Tuning a nanobody against a NIPSNAP domain-containing protein

The target is a NIPSNAP domain-containing protein from Bacilli: MEVRLTKYRIKEGKSKRVDEWMDMLNENMDKVLIILKNENLYVETMFREKSSDGEFLYWYAIKGREVEVELTEEETNNKNEIIKKHMEFWEECIVPEEQPVINTEVVMIPKNIQEKMN

The starting binder is a nanobody: QVQLVESGGGLVQPGGSLRLSCAASGSVSFSLSRGWYRQAPGEQRESVASMNFKGKAKYADSVKGRFTISRDNAKNTVALQMNSLKPEDTAVYYCHALIFQLMTPSDYWGQGTQVTVSS

Here is the predicted structure of the unmutated complex.
């Protein structure tokens, strides 16, 4: 199990496009959840911060071991559509090469919940 | 799972040419970038050339004008044409892909192919 937090800088002037990006993910949550299962991601949460230093998107994830998941043709097409849109937003909105992984100090997950993640 | 396999390395004289190829299997249709790194003995691995998903290429200053990266989406391959090779280009060349899972990209690497430029 891997717990990770990554900070990404949003390009100047792209705040409204990031709103549209988040709307796209929320409006397609059923398809997003299939992708998370395929990637063995238990939790993925995004946070946005505006400060004097800029605007940032934080990616928090809890990932298990990589597994192969067999998808139907329809599930594959839906996954491809969502990932393509996601990649387009990423390239438009995220400043490249500024991806510092934030150090994980302590992971506190109750035992009964942790057992469901492995 | 994604696998990257390089081919085309070898021994060549200064001024010569080589073409490296990288075949990919698995889910590389969502690559944010594909490219090439190299590492000489005792040195850090360095970027040589990359191409983003829109087809825009970037090159290290040391190879600009001599190396050309290209992509064949139908064959799921990325190639590096290396012309006017110099002894300084001697290194193990690694195919690289930055593959976008839903929220974050992950790096994938090939096994490496040796390029030796020597008289």
């Amino acid at each position: 199990m891997e717990v990770r937090l990554t900070k990404y800088r949003i390009k100047e002037g792209k705040s409204k496009r990031v709103d549209e990006w988040m709307d796209m993910l929320n409006e397609n949550m059923d398809k997003v959840l299939i992708i998370l299962k395929n990637e063995n991601l238990y939790v993925e949460t995004m946070f946005r911060e505006k400060s004097s230093d800029g605007e940032f998107l934080y990616w928090y994830a809890i990932k298990g071991r990589e597994v192969e998941v067999e998808l139907t043709e329809e599930e594959t097409n839906n996954k491809n559509e969502i990932i393509k849109k996601h990649m387009e937003f990423w390239e438009e909105c995220i400043v490249p090469e500024e991806q510092p992984v934030i150090n994980t100090e302590v992971v506190m997950i109750p035992k009964n919940i942790q057992e469901k993640m492995n | 799972q994604v696998q990257l396999v390089e081919s085309g390395g070898g021994l060549v004289q200064p001024g010569g040419s080589l073409r490296l190829s990288c075949a990919a299997s698995g889910s590389v249709s969502f690559s944010l970038s594909r490219g090439w790194y190299r590492q000489a003995p005792g040195e850090q691995r360095e970027s040589v050339a990359s191409m983003n998903f829109k087809g825009k290429a970037k090159y290290a200053d040391s190879v600009k004008g001599r190396f050309t990266i290209s992509r064949d989406n139908a064959k799921n391959t990325v190639a590096l044409q290396m012309n006017s090779l110099k002894p300084e280009d001697t290194a193990v060349y690694y195919c690289h892909a930055l593959i976008f899972q839903l929220m974050t990209p992950s790096d994938y690497w090939g096994q490496g192919t040796q390029v030796t430029v020597s008289s």

The site combines helices and strands. In the starting model, the nanobody's CDR1 and CDR2 loops rest F30, L32 and F53 along a helical stretch of the target from N80 to E91. From CDR3, F100 meets target H86, M87 and W90, while M103 reaches between the helices and the strands bearing target E44 and W59. Numbering is sequential along each chain and follows no antibody scheme.

The structures are computer models, and every effect on binding is predicted from them rather than measured. Each design is compared with the best so far, the baseline.

The predicted verdict on M103L is improved binding. Methionine touches target L25, E44, M46, W59 and H86. The shorter leucine gives up L25 and M46, and its backbone hydrogen bond moves from W59 to H86, while binder T104 gains target W90. The loop may sit better, though the contacts don't settle why. L103 enters the baseline.

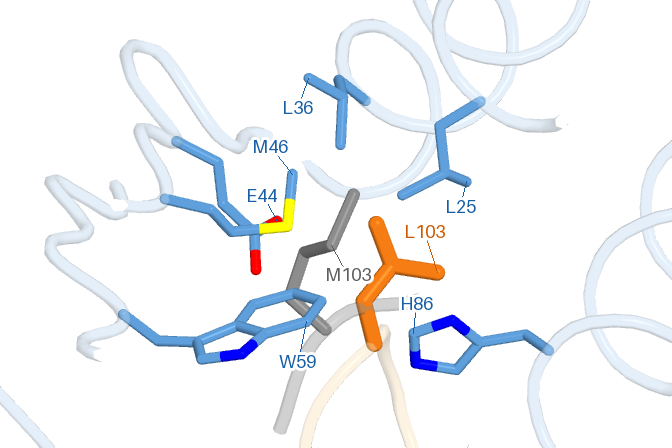
M103L with target L25, E44, W59 and H86, showing the old side chain in gray, the new in orange and target residues in blue. Throughout, dashed lines are the polar contacts of just the one model drawn; some don't hold up in repeat predictions, and the text doesn't count them.

For L32E, F100Y and L103W together, the computed outcome is a large loss of engagement. The original residues supply nonpolar contact with target W59, H86, M87 and W90. The variant has no reliable placement, so the effects of added charge, polarity and bulk cannot be separated.

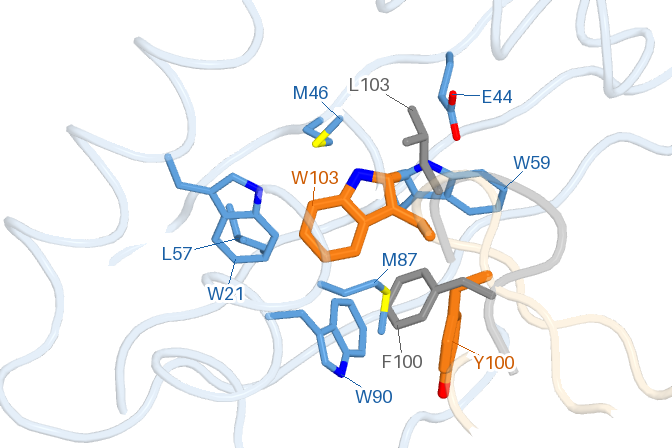
L103W and F100Y with target E44, W59, M87 and W90.

Under S31T and L32P, predicted binding is worse. Binder position 31 only grazes target M87 either way, but position 32 trades target W90 and E91 for M87. The nanobody shifts, and its F30 loses target N80. Proline's constrained backbone may reshape CDR1.

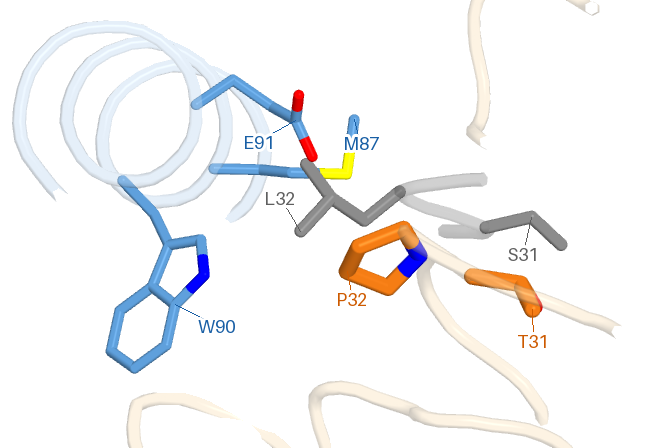
L32P and S31T with target M87, W90 and E91.

The verdict on Q101K, L103G and P105F is reduced binding in the model. Binder K101 forms salt bridges with target E39 and E66 but approaches the like-charged K63, and binder F105 keeps target W90. Glycine surrenders the packing on target E44, W59 and H86, and the nanobody moves. That lost packing may outweigh the new charge pairs.

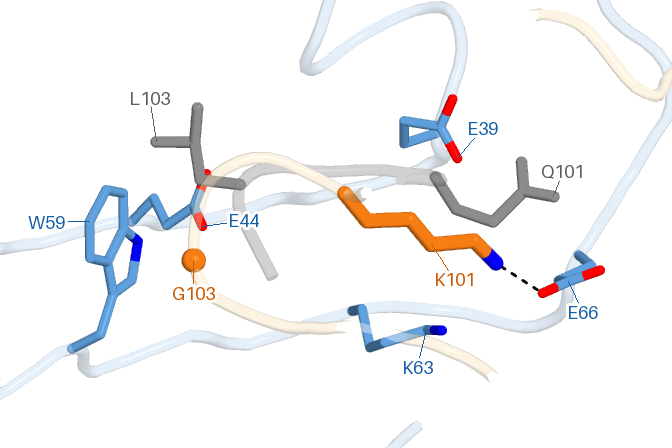
L103G and Q101K with target E39, E44, W59, K63 and E66, the old binder overlaid on the new pose.

With N52K and F53I, engagement is expected to fall sharply. In the baseline, binder N52 hydrogen-bonds to target E91, and binder F53 lies against target M87, E88 and E91. Lysine might seem a natural partner for that glutamate, but the model finds no dependable arrangement in which to check.

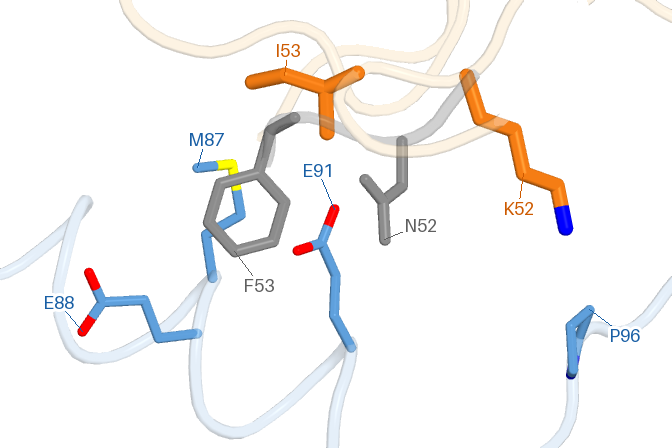
F53I and N52K with target M87, E88 and E91.

Under L103A, modelled binding is far worse, and the nanobody's position becomes uncertain. A lone methyl group probably cannot replace leucine against target E44, W59 and H86. This single mutation suggests that position 103 is an anchor.

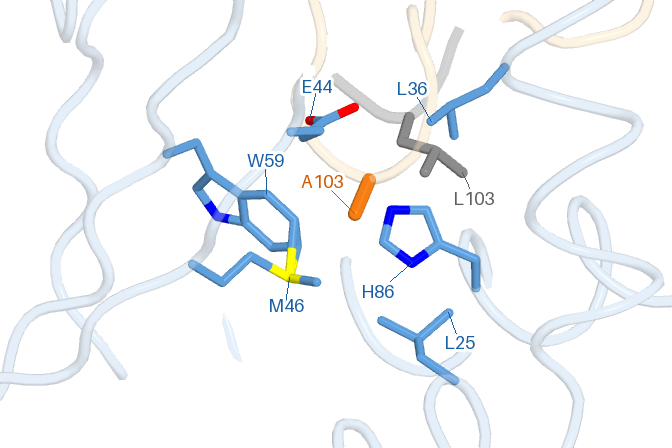
L103A with target E44, W59 and H86.

The predicted verdict on F100D and P105Y is greatly reduced binding. Both original residues touch target W90, and binder F100 also covers target H86 and M87. Burying a charge there could be costly, as could crowding in a tyrosine, but no trustworthy complex emerges to tell.

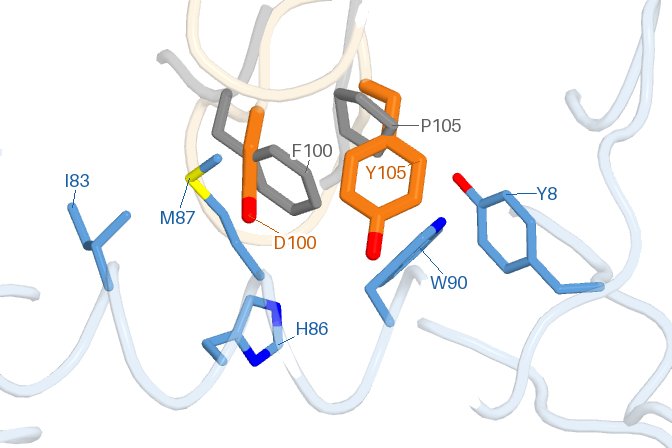
F100D and P105Y with target Y8, H86, M87 and W90, the variant overlaid on the earlier pose.

For F100V, the computed outcome is a loss of engagement. Valine only brushes target I83, H86 and M87 and no longer reaches W90, so it is probably too short. Binder T104 gains hydrogen bonds to target E44 and W59 but also loses W90. The baseline still carries only M103L.

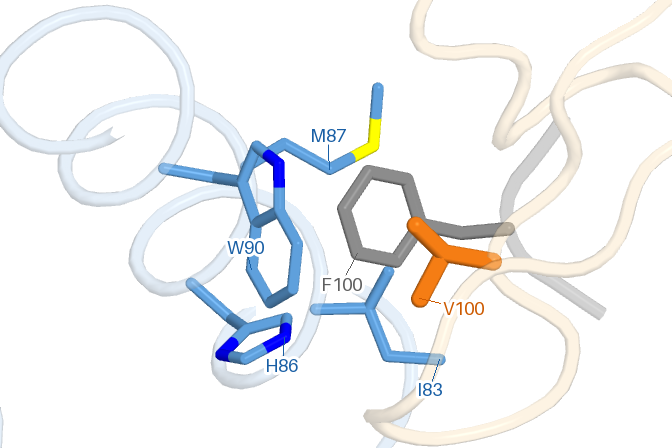
F100V with target I83, H86, M87 and W90.

Under L103F and T104N, predicted binding is better. Phenylalanine keeps target W59 and H86 and extends into a hydrophobic pocket lined by L25, V32, I35, L36, I82 and I83. Asparagine stays against target W59 and exchanges contact with W90 for a hydrogen bond to Y8. Filling the pocket is an appealing explanation, though either mutation could contribute. Both join the baseline.

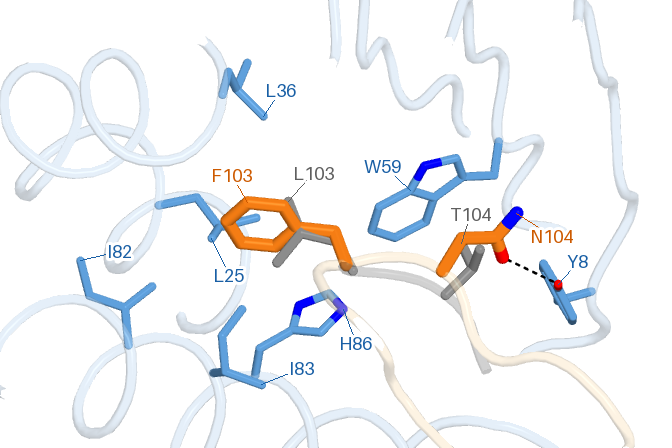
L103F and T104N with target Y8, L25, L36, W59, I82 and H86.

The verdict on F30L, S31V and P105E is much weaker predicted binding. Baseline F30 spans target N80, I83, K84 and M87, binder S31 hardly participates, and binder P105 rests on target W90. Losing the aromatic ring or putting a charge beside W90 could hurt, but the variant's placement is too uncertain to say.

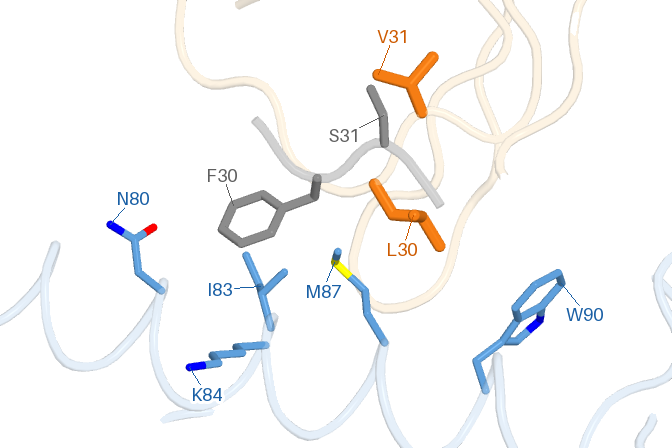
F30L and S31V with target N80, I83, K84 and M87.

For F100I, the modelled outcome is a large loss of engagement. Isoleucine retains target H86 and M87 but loses W90, and binder N52 loses its hydrogen bond to target E91. These changes only partly explain so steep a drop.

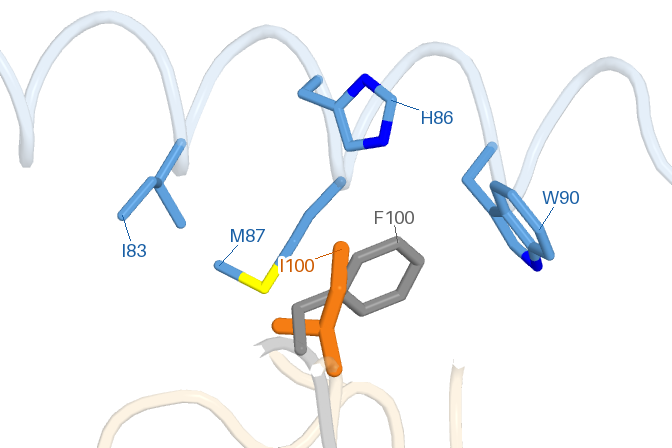
F100I with target I83, H86, M87 and W90.

Under F30M, L32I and F100L, binding is expected to be far worse. Binder L100 keeps the ring's partners, but M30 holds only target I83, and binder I32 swaps target M87 and E91 for W90. Binder F103 also loses target I82. Thinner coverage of the helix is a plausible cause.

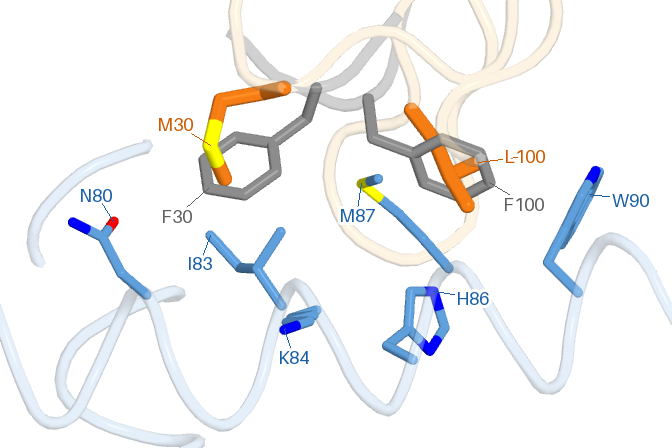
F100L and F30M with target N80, I83, H86, M87 and W90.

The computed verdict on L102W and F103Y is severely reduced binding, with no convincing docked structure. Tryptophan may be too bulky where leucine meets target E39 and L41, and tyrosine would bring a hydroxyl into a largely nonpolar pocket. Either could be responsible.

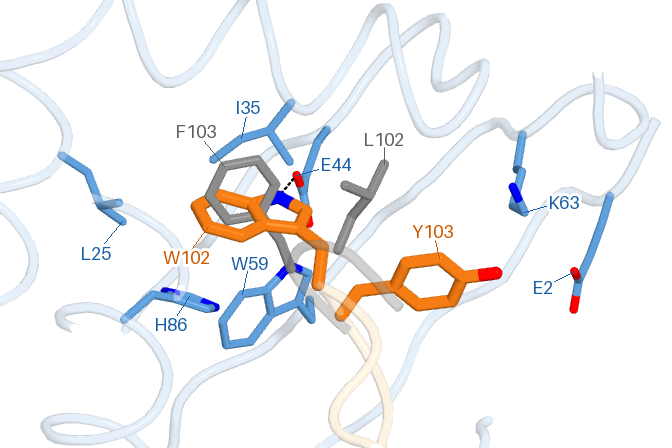
F103Y and L102W with target L25, I35, E44, W59 and K63.

With F30K, predicted engagement declines. Of the phenylalanine's target partners, N80, I83, K84 and M87, lysine keeps only I83. A broad ring seems to suit this surface better than a flexible positive side chain near target K84.

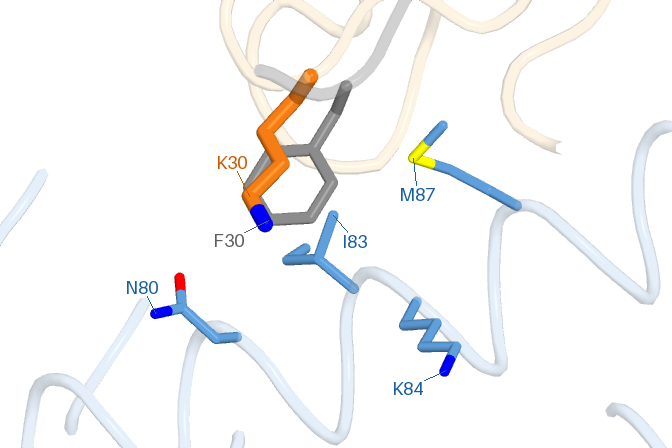
F30K with target N80, I83, K84 and M87.

Under L102A, modelled binding is better. Alanine keeps target E39 and lets go of L41, while binder N104 gains a backbone hydrogen bond to target E44. The smaller side chain may let CDR3 settle against the strand. A102 joins the baseline.

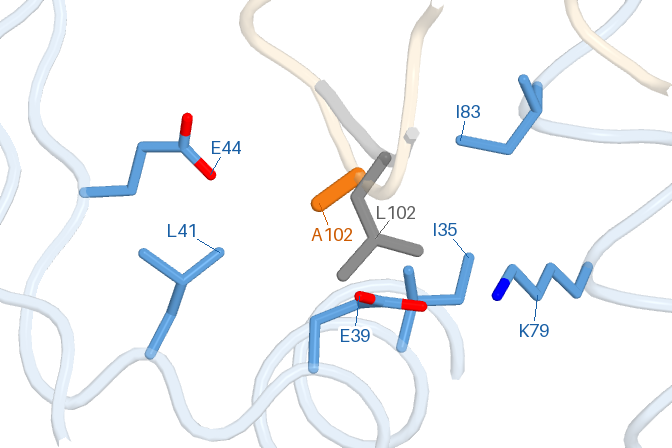
L102A with target E39, L41 and E44.

The predicted verdict on F100W and N104Y is much weaker binding. Tryptophan touches the same target residues as phenylalanine. Tyrosine adds packing on target L41 and A61 but forfeits asparagine's hydrogen bonds to T6 and Y8, and binder F30 loses target M87. The extra bulk apparently fails to repay those losses.

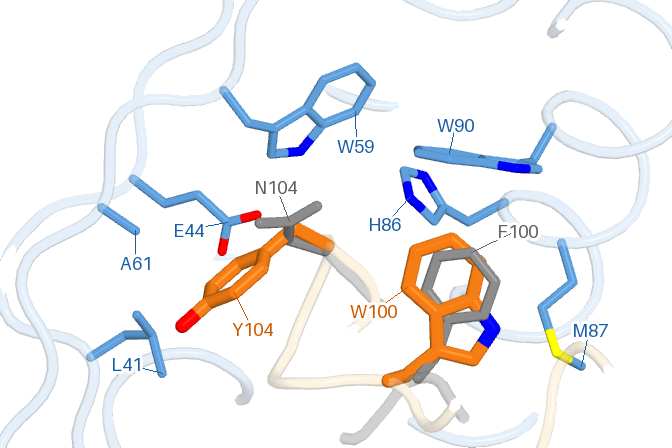
N104Y and F100W with target L41, W59, A61, H86 and W90.

For F103W, the computed outcome is a loss of engagement. Tryptophan occupies much the same pocket, gaining target E44 and losing I82, but the backbone hydrogen bond from binder N104 to target E44 disappears. The larger ring may nudge the loop out of place.

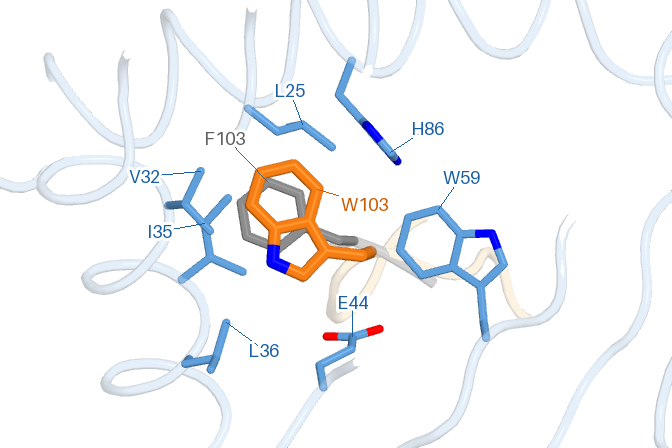
F103W with target L25, V32, I35, L36, E44 and W59.

Under S31G, F53L and K54I, predicted binding is worse. Binder positions 31 and 54 make little or no contact before or after. Leucine at 53 keeps target M87 and E91 but loses E88, and binder N104 loses its bond to target T6. Reduced helix coverage or a looser CDR1 could contribute.

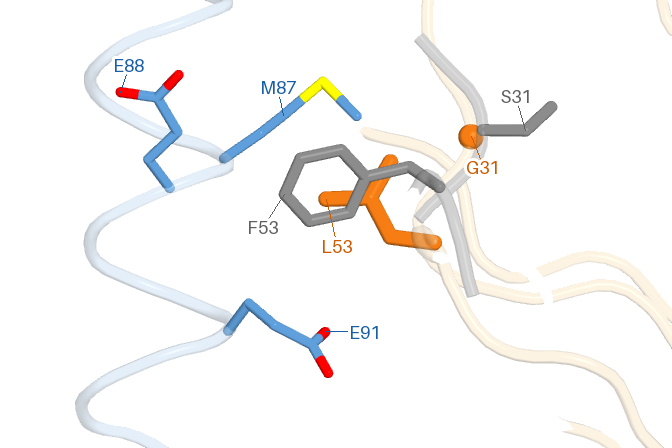
F53L and S31G with target M87, E88 and E91.

The verdict on F100I, P105A and S106E is improved binding in the model. Binder E106 forms a salt bridge with target R4, where serine had no steady partner. Binder A105 keeps target W90, and isoleucine trades target M87 for I83 while retaining H86 and W90. F100I alone fared far worse on an earlier baseline, so its new neighbours, including A102, probably accommodate or offset it. All three mutations are kept.

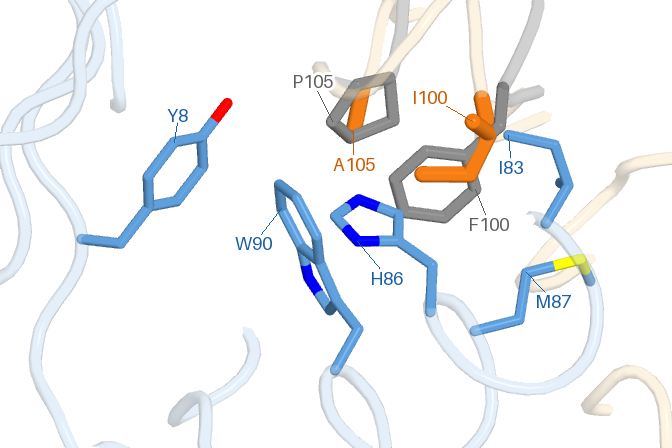
F100I and P105A with target Y8, I83, H86, M87 and W90.

That design is the best overall: QVQLVESGGGLVQPGGSLRLSCAASGSVSFSLSRGWYRQAPGEQRESVASMNFKGKAKYADSVKGRFTISRDNAKNTVALQMNSLKPEDTAVYYCHALIIQAFNAEDYWGQGTQVTVSS

It carries F100I, L102A, M103F, T104N, P105A and S106E. Its interface is modelled with confidence, and it is predicted to bind far better than the starting nanobody.

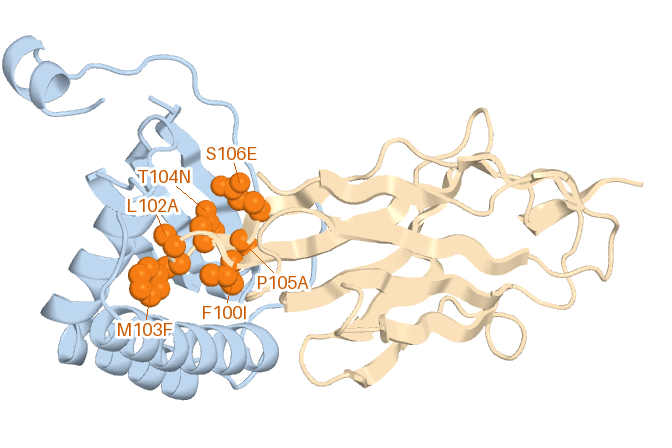
The final complex, with the target in pale blue, the binder in pale orange and side chains that differ from the start as orange spheres.

Against this target, the predictions favor a hydrophobic anchor at binder position 103, with phenylalanine filling the pocket around target L25, L36 and I82. Beside it they favor a small residue at 102 and an asparagine at 104 that bonds to target T6, Y8 and E44. Position 100 calls for nonpolar contact with target H86 and W90, from phenylalanine or, in the final loop, isoleucine. That loop also has alanine at 105 and a glutamate at 106 facing target R4, neither tested alone. Along the helix, the favored designs retain binder F30, L32, N52 and F53.

The predictions argue against a tiny residue or tryptophan at 103, valine at 100 and lysine at 30. Designs that put charge at 32, 100 or 105 also fare badly, though always alongside other mutations, so nonpolar side chains look like the safer choice around target W90.